Scientist: The target is an SRPBCC family protein from a Bacteroidota bacterium, possibly just one domain of it.

Its sequence is: MKIETKKASLNKSQNEIFEFLSDFRNFEKLMPKDKIEKWTATSETCSFNISGMADIGMKIEKTVPHSEINIISHGKNPFEFTLNVYIEPEGLDKSIAFFIFRGDINPFLKMMAEKPLTNFFNMLVAKMEEIYG

The starting design, a 94-residue minibinder, is: MKKSTMSLRYAGYFFHPEILTDENGNVEDIAVDKEKGVRLHYRKKNGKYRIKYSQLINGKEIFSFEKDFDDENEVPEIAKELIEKGEKKYKELQ

Predicted starting complex, target first:
Amino acid sequence: MKIETKKASLNKSQNEIFEFLSDFRNFEKLMPKDKIEKWTATSETCSFNISGMADIGMKIEKTVPHSEINIISHGKNPFEFTLNVYIEPEGLDKSIAFFIFRGDINPFLKMMAEKPLTNFFNMLVAKMEEIYG
Amino acid sequence: MKKSTMSLRYAGYFFHPEILTDENGNVEDIAVDKEKGVRLHYRKKNGKYRIKYSQLINGKEIFSFEKDFDDENEVPEIAKELIEKGEKKYKELQ
């Protein structure tokens, strides 16, 4: 299963957005507060519950400064996945950011999960655009 | 065998799927709505697929419908078909 989010247009440089997104303690600010519970994080790992849906754990696997952050499933998860963050410059002191999610999920679970997960990741991007857009 | 917990709204139900995968890549997913007493059971084994819809009342299966198929791309259509059959049958029993 592959989900590509909408692109956020941001009034911050690529470097500023990269530094913000590469620390999961900052990443919490993108989370829809009414939809997550039990958030914990270090700079490189996080764990939370999507309210009534699933326990999620993630970690940063690697980065390509200042254009990519590669995140993988880590710890308790319903399935294995990757979450890749892409950041592109858009002239001076502006950038574009979006996520690509890839999950190892069978067609039965995909049938039920694809729409709610697409909505969730687009909410993260929408929040980022609200803060920095 | 990997087991996971997840909760998903689908087709008017609030399902709690459990994923069971063995070391040979065989898959069983059981999704249950306890309030409405509906169970969907997906199975993949040796390139063969099955979906079963079950209606339960007080934990007892009252009826079920199932379909075998060979193409994983048919999963959404077959699940919808079985849900529609099950809802029709349940309505007739009321």

Where do they meet?

Colleague: At a largely hydrophobic site: the target's helical residues P107, F108, L109, M111, M112 and A113, strand residues M53 and A54, and loop residues G52, N77 to E80 and N106. The binder's first strand pairs with target M53, while its other strands and a helix surround the helical patch. All structures and binding effects here are inferred by computation, not measured.

Scientist: Is complex formation predicted to be favoured or disfavoured by the binder mutations S7N+V27E?

Colleague: Favoured, so this becomes the parent. N7, on strand 1, keeps serine's backbone hydrogen bond and packing with target M53. On strand 3, valine only grazes target N106, whereas the longer, polar glutamate rests against it. Binder M6 also gains target F79, while binder K2 loses its salt bridge to target E80. Either mutation could be responsible.

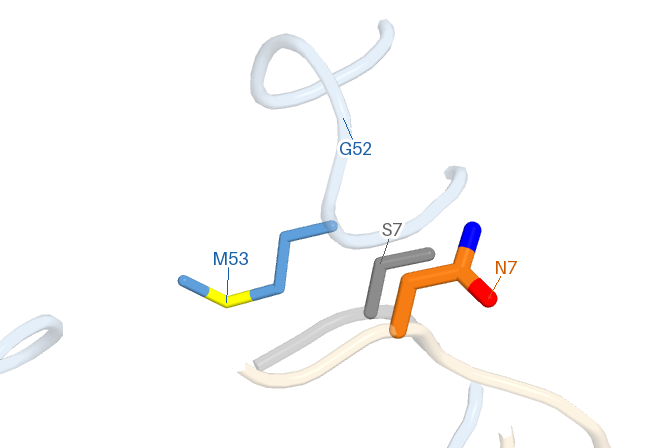
S7N beside target G52 and M53, with the old side chain gray, the new one orange and target residues blue, as in all close-ups. In every panel, a dashed line is a polar contact in that particular model; the discussion ignores those that don't recur across predictions.

Scientist: Does F15W+Y42R retain, exceed or fall short of the parent's binding?

Colleague: It is predicted to fall far short, with no reliable pose. In the parent, F15 on strand 2 contacts target M112, and Y42 on strand 4 covers target N106, P107 and F108. Tryptophan may crowd the first spot, and arginine brings charge to the second.

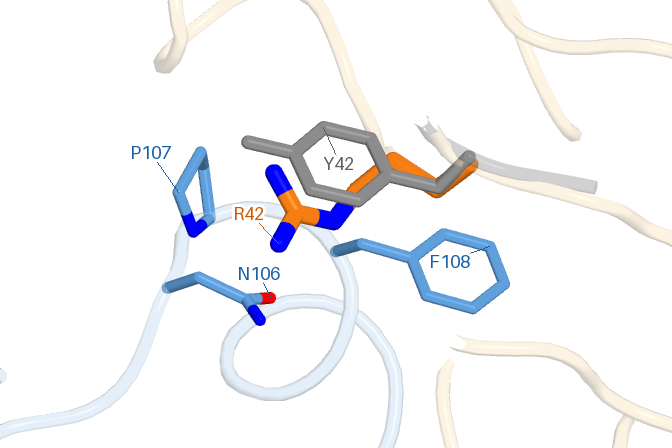
Y42R laid onto the parent's pose, near target N106, P107 and F108.

Scientist: Evaluate E27I+Y49H: better binder, worse or equivalent?

Colleague: A worse binder, in the prediction. Isoleucine still meets target N106, but lacks a polar group to suit that amide. On strand 5, histidine loses tyrosine's faint touch on target P107. Binder M6 gains target A54, yet that does not rescue the variant.

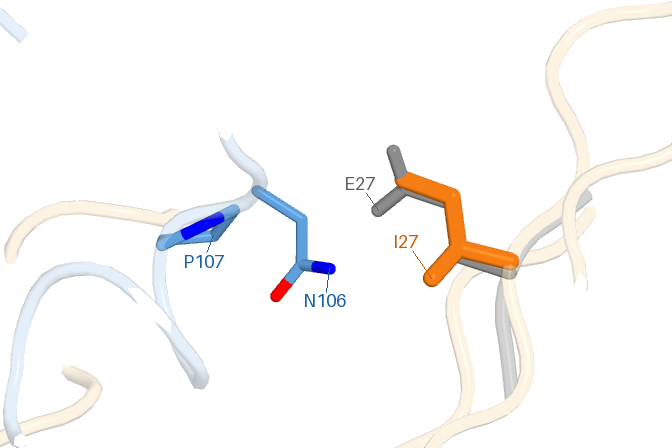
E27I beside target N106 and P107.

Scientist: How does L40Y+E72R rate for affinity?

Colleague: Strongly negative, most likely, and no dependable pose emerges. The parent's L40, on strand 4, sits against target F108, and its helix residue E72 against target P107. A bulkier ring or the reversed charge might disturb that fit.

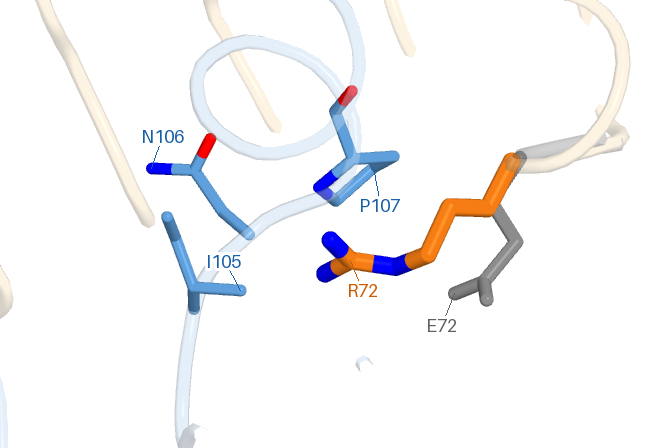
E72R laid onto the parent's pose, near target I105, N106 and P107.

Scientist: Does R9W+Y42E favour complex formation?

Colleague: It is predicted to disfavour it heavily, leaving the placement uncertain. R9, on strand 1, only brushes target M112. Losing Y42 seems the likelier problem, since a carboxylate replaces the ring lying on target P107 and F108, but tryptophan may contribute.

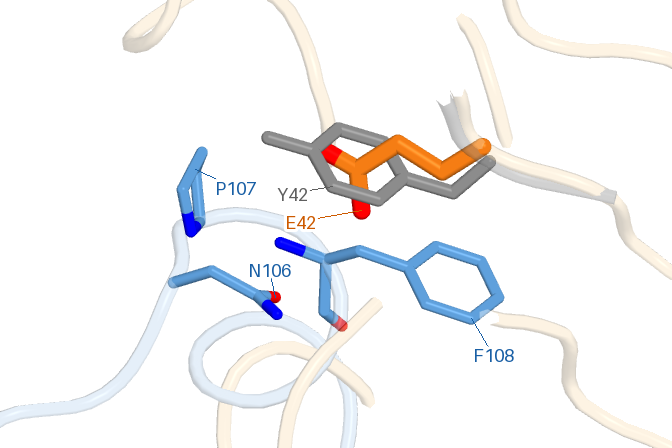
Y42E laid onto the parent's pose, near target N106, P107 and F108.

Scientist: How does F15N+E27L compare with the parent?

Colleague: Its modelled binding falls short. L27 still reaches target N106, but the small, polar N15 lets go of target M112. Contacts shift around it: binder F14 picks up M112, and binder H16 meets target F108 and L109. Meanwhile binder Y10 loses target M111 and M112, and binder I19 loses L109. The new contacts apparently do not compensate.

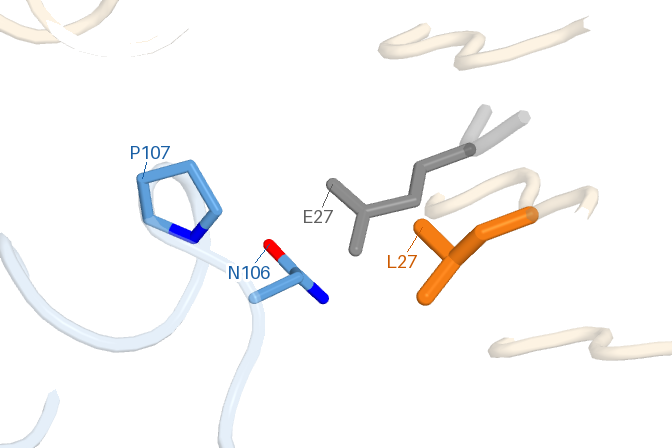
E27L beside target N106 and P107.

Scientist: Is E27V+H41E better, worse or equivalent?

Colleague: Predicted to be worse. The restored valine again only skims target N106, and position 41, on strand 4, has no lasting target contact with either residue. That suggests E27 is useful, though the new charge at 41 could act indirectly.

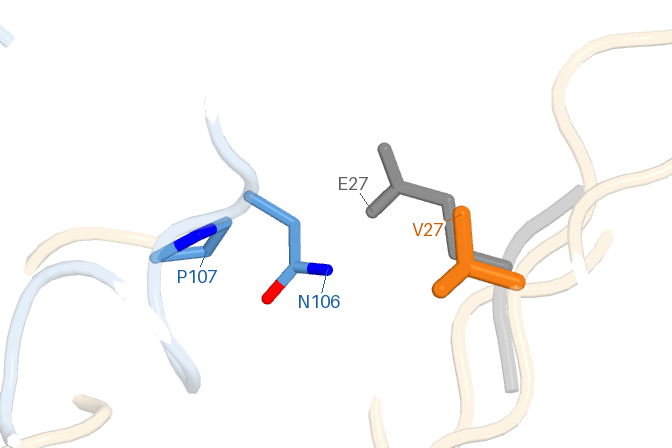
E27V beside target N106 and P107.

Scientist: Is N7K+Y10F positive, negative or null for affinity?

Colleague: Negative, most likely. K7 keeps the backbone hydrogen bond to target M53 but no longer packs against it. F10, also on strand 1, contacts target M111 and M112 just as tyrosine does. The lost packing or missing hydroxyl may matter, and the return of binder K2's salt bridge to target E80 is not enough.

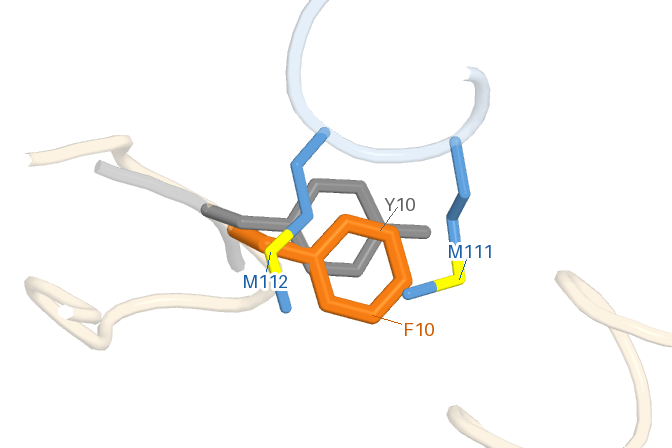
Y10F beside target M111 and M112.

Scientist: What does M6A+L8E do to complex formation?

Colleague: The prediction strongly disfavours it and offers no trustworthy pose. On the parent's strand 1, M6 nestles against target M53, P78 and F79, and L8 against target M53, M112 and A113. Alanine probably leaves a gap, while glutamate puts a charge among nonpolar side chains.

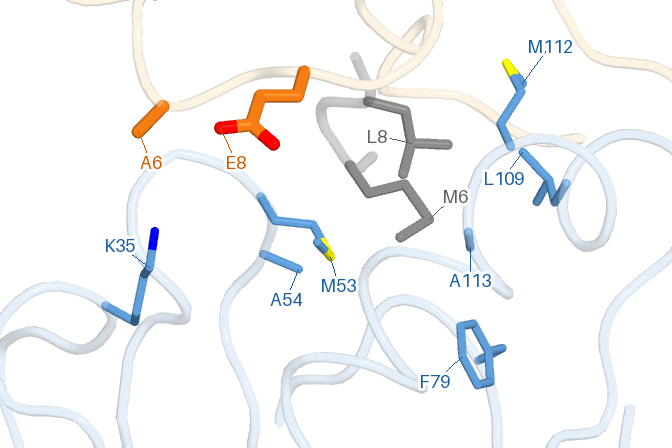
M6A+L8E laid onto the parent's pose, near target residues including M53, F79, M112 and A113.

Scientist: Does E27D+D29R retain, exceed or fall short of the parent's binding?

Colleague: It is expected to fall well short, without a convincing pose. The parent's D29, on strand 3, hydrogen-bonds to target N106 and leans on target F108. Arginine is much longer and cannot accept that kind of bond, while aspartate shortens position 27's reach toward N106. Either could hurt.

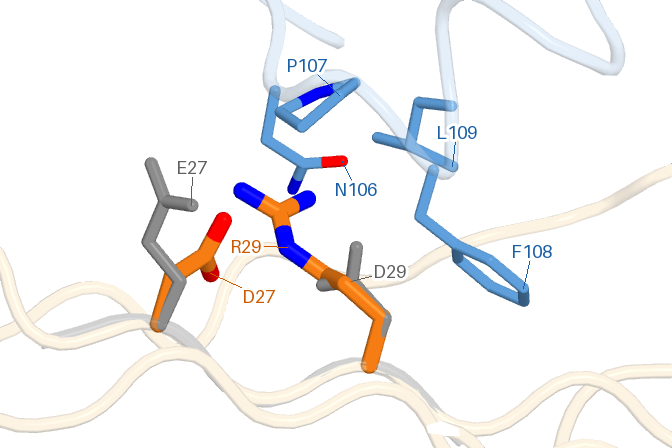
E27D+D29R laid onto the parent's pose, near target N106, P107, F108 and L109.

Scientist: What is the verdict on R9A+E27S?

Colleague: A much worse binder, as modelled. A9 brushes target M112 as arginine does, the short S27 hardly reaches target N106, and binder L8 loses target M53. These modest changes do not fully explain so large a drop.

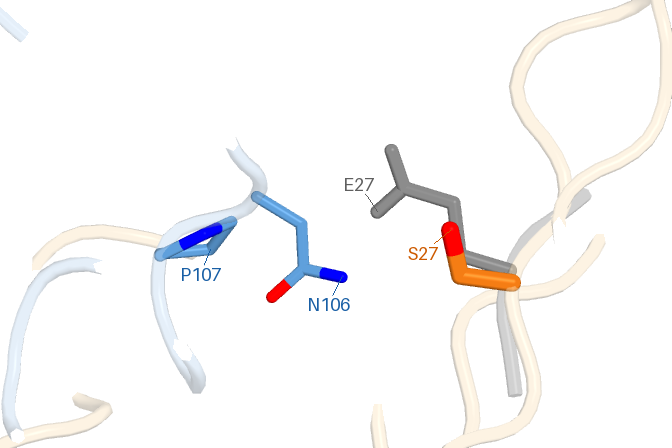
E27S beside target N106 and P107.

Scientist: How would you rate Y42Q+V75F?

Colleague: Very negative for predicted affinity, with the pose unresolved. The parent's V75, in the helix, fits against target P107, F108 and M111. Phenylalanine may be too large there, and glutamine removes the binder ring that shares P107 and F108 with it.

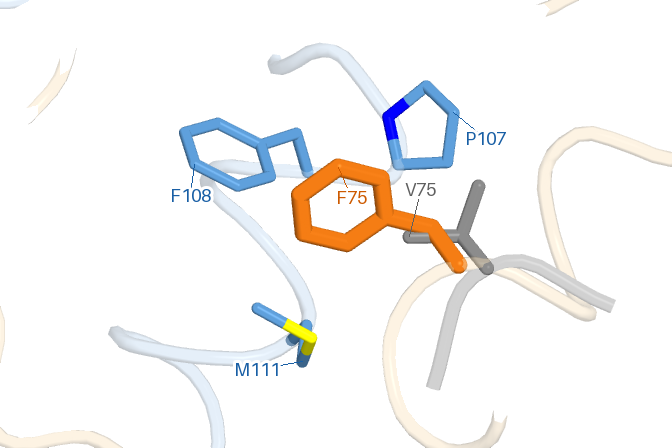
V75F laid onto the parent's pose, near target P107, F108 and M111.

Scientist: Is the complex favoured or disfavoured by Y42F+E72Q?

Colleague: Disfavoured, by prediction. F42 still covers target N106, P107 and F108, and Q72 still meets P107, so the contacts do not explain it. The tyrosine hydroxyl or glutamate charge may help. Still, the pose survives with a ring at 42, unlike in the rounds with arginine, glutamate or glutamine there.

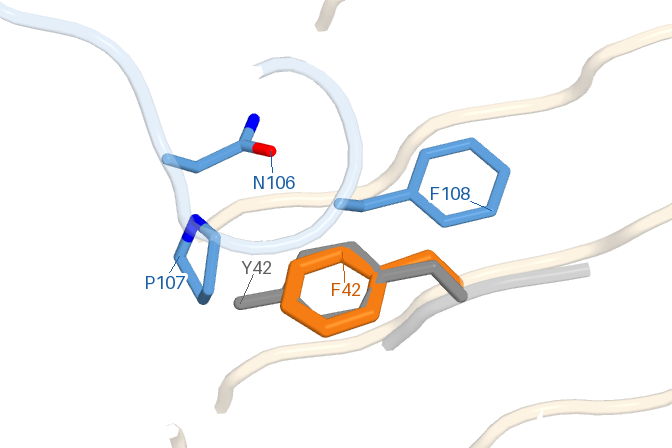
Y42F beside target N106, P107 and F108.

Scientist: Where does F14M+A79V stand against the parent?

Colleague: Far short in computed binding, with no credible pose. The parent's F14, on strand 2, only grazes target G52, while its helix residue A79 sits against target M111. Branched valine may crowd that spot or strain the helix, or F14 may support the binder's own fold.

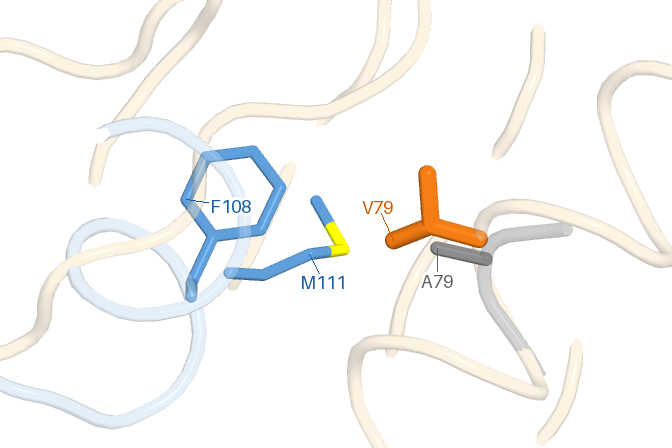
A79V laid onto the parent's pose, near target F108 and M111.

Scientist: Does M6Q+R9K make a better, worse or equivalent binder?

Colleague: A far worse one is predicted. Q6 gives up methionine's contacts with target M53, P78 and F79, K9 loses the light touch on target M112, and binder L8 loses target A113. Glutamine is about methionine's size, so position 6 seems to need nonpolar character, although R9K is not cleared.

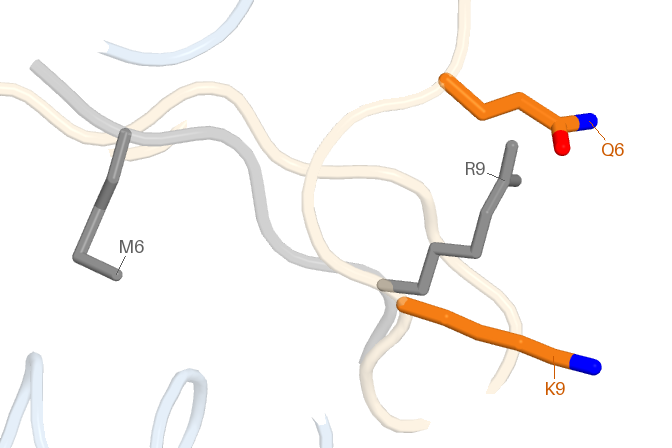
M6Q+R9K, with the old binder laid onto the new pose and no target residue close enough to draw.

Scientist: And the effect of E27R+V75T on affinity?

Colleague: Sharply negative, most likely. R27 still meets target N106, though with the opposite charge, and binder Y42 loses that contact. T75 keeps target P107 but loses F108 and M111. Threonine resembles valine in shape, so its hydroxyl may be unwelcome on this greasy surface.

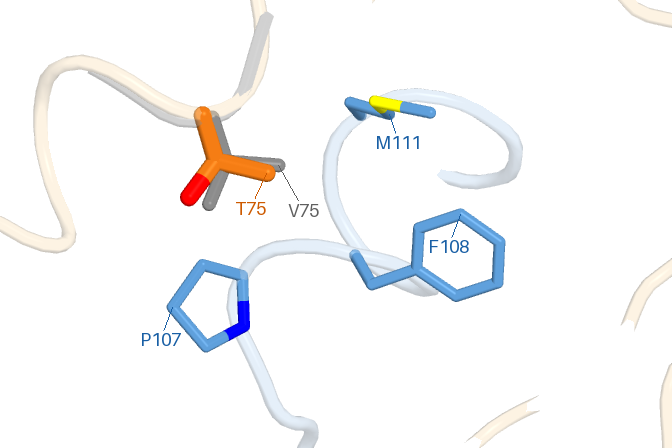
V75T beside target P107, F108 and M111.

Scientist: Is complex formation favoured or disfavoured by P17L+F65Y?

Colleague: Strongly favoured in the prediction, and this becomes the parent. On strand 2, proline lightly touches target L109 and M112; leucine does likewise and also brushes target F108. Position 65, on strand 6, has no steady target contact before or after. The clearer gains are on binder strand 1: K2 regains its salt bridge to target E80, M6 reaches target A54, and N7 hydrogen-bonds to the backbone of target G52. Replacing proline restores a backbone NH and may settle the sheet, but neither mutation is tested alone.

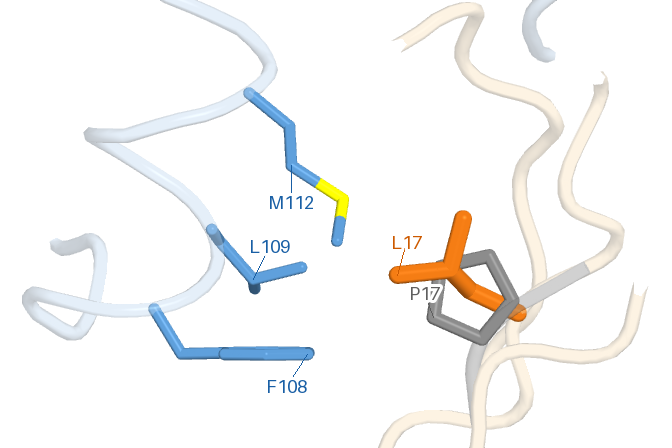
P17L beside target F108, L109 and M112.

Scientist: Does L17Y+A79W retain, exceed or fall short of this parent's binding?

Colleague: It is predicted to fall short, and the pose changes. Y17 loses leucine's light contacts. W79 trades alanine's contact with target M111 for packing on target F108 and M112, plus a hydrogen bond to F108's backbone. The larger rings may force a less suitable arrangement despite those additions.

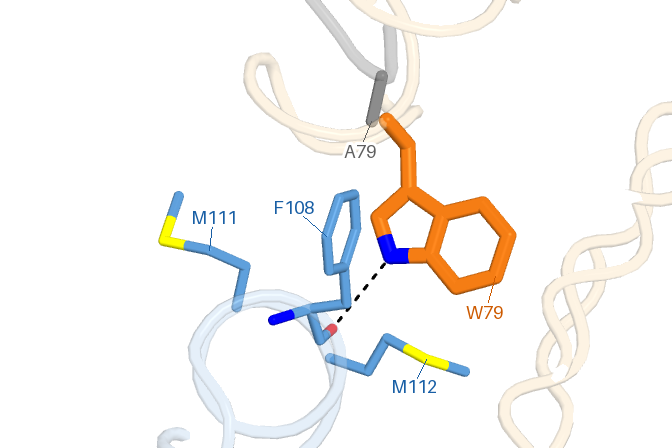
A79W beside target F108, M111 and M112.

Scientist: Which design comes out best overall?

Colleague: The one carrying S7N+V27E+P17L+F65Y. It is predicted to bind far better than the start, and its interface is modelled with confidence.

Its sequence is: MKKSTMNLRYAGYFFHLEILTDENGNEEDIAVDKEKGVRLHYRKKNGKYRIKYSQLINGKEIFSYEKDFDDENEVPEIAKELIEKGEKKYKELQ

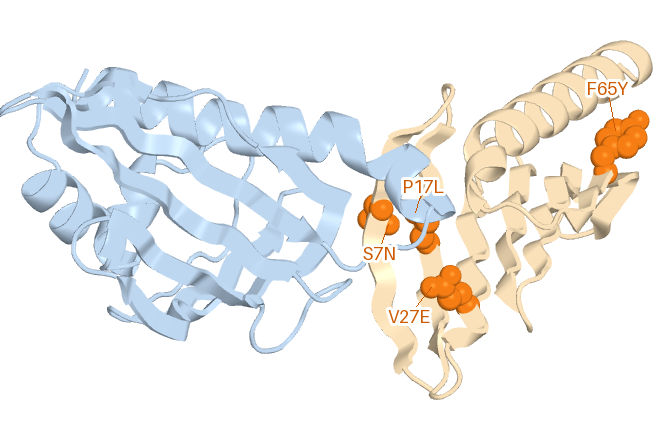
The whole final complex, with the target pale blue, the binder pale orange and side chains that differ from the start as orange spheres.

Scientist: So what does this target want from a binder?

Colleague: The predictions favour a strand paired with target M53, with nonpolar binder residues M6 and L8 covering M53 and its neighbours. Binder N7 and S4 add hydrogen bonds to the target backbone, and K2 pairs with target E80. Around the target's helix, they favour aromatic Y10 and F15 at M112, L40 and Y42 at F108, and compact, nonpolar V75 and A79 at M111. Acidic E27 and D29 suit target N106, and leucine at binder position 17, alongside Y65, accompanies the largest gain.

Because every round changes two residues, these preferences remain inferences. The predictions argue against polar or charged replacements at binder positions 6, 8, 15 and 75, losing the ring at 42, extra bulk at 40, 75 or 79, and reversing the charge at 27, 29 or 72.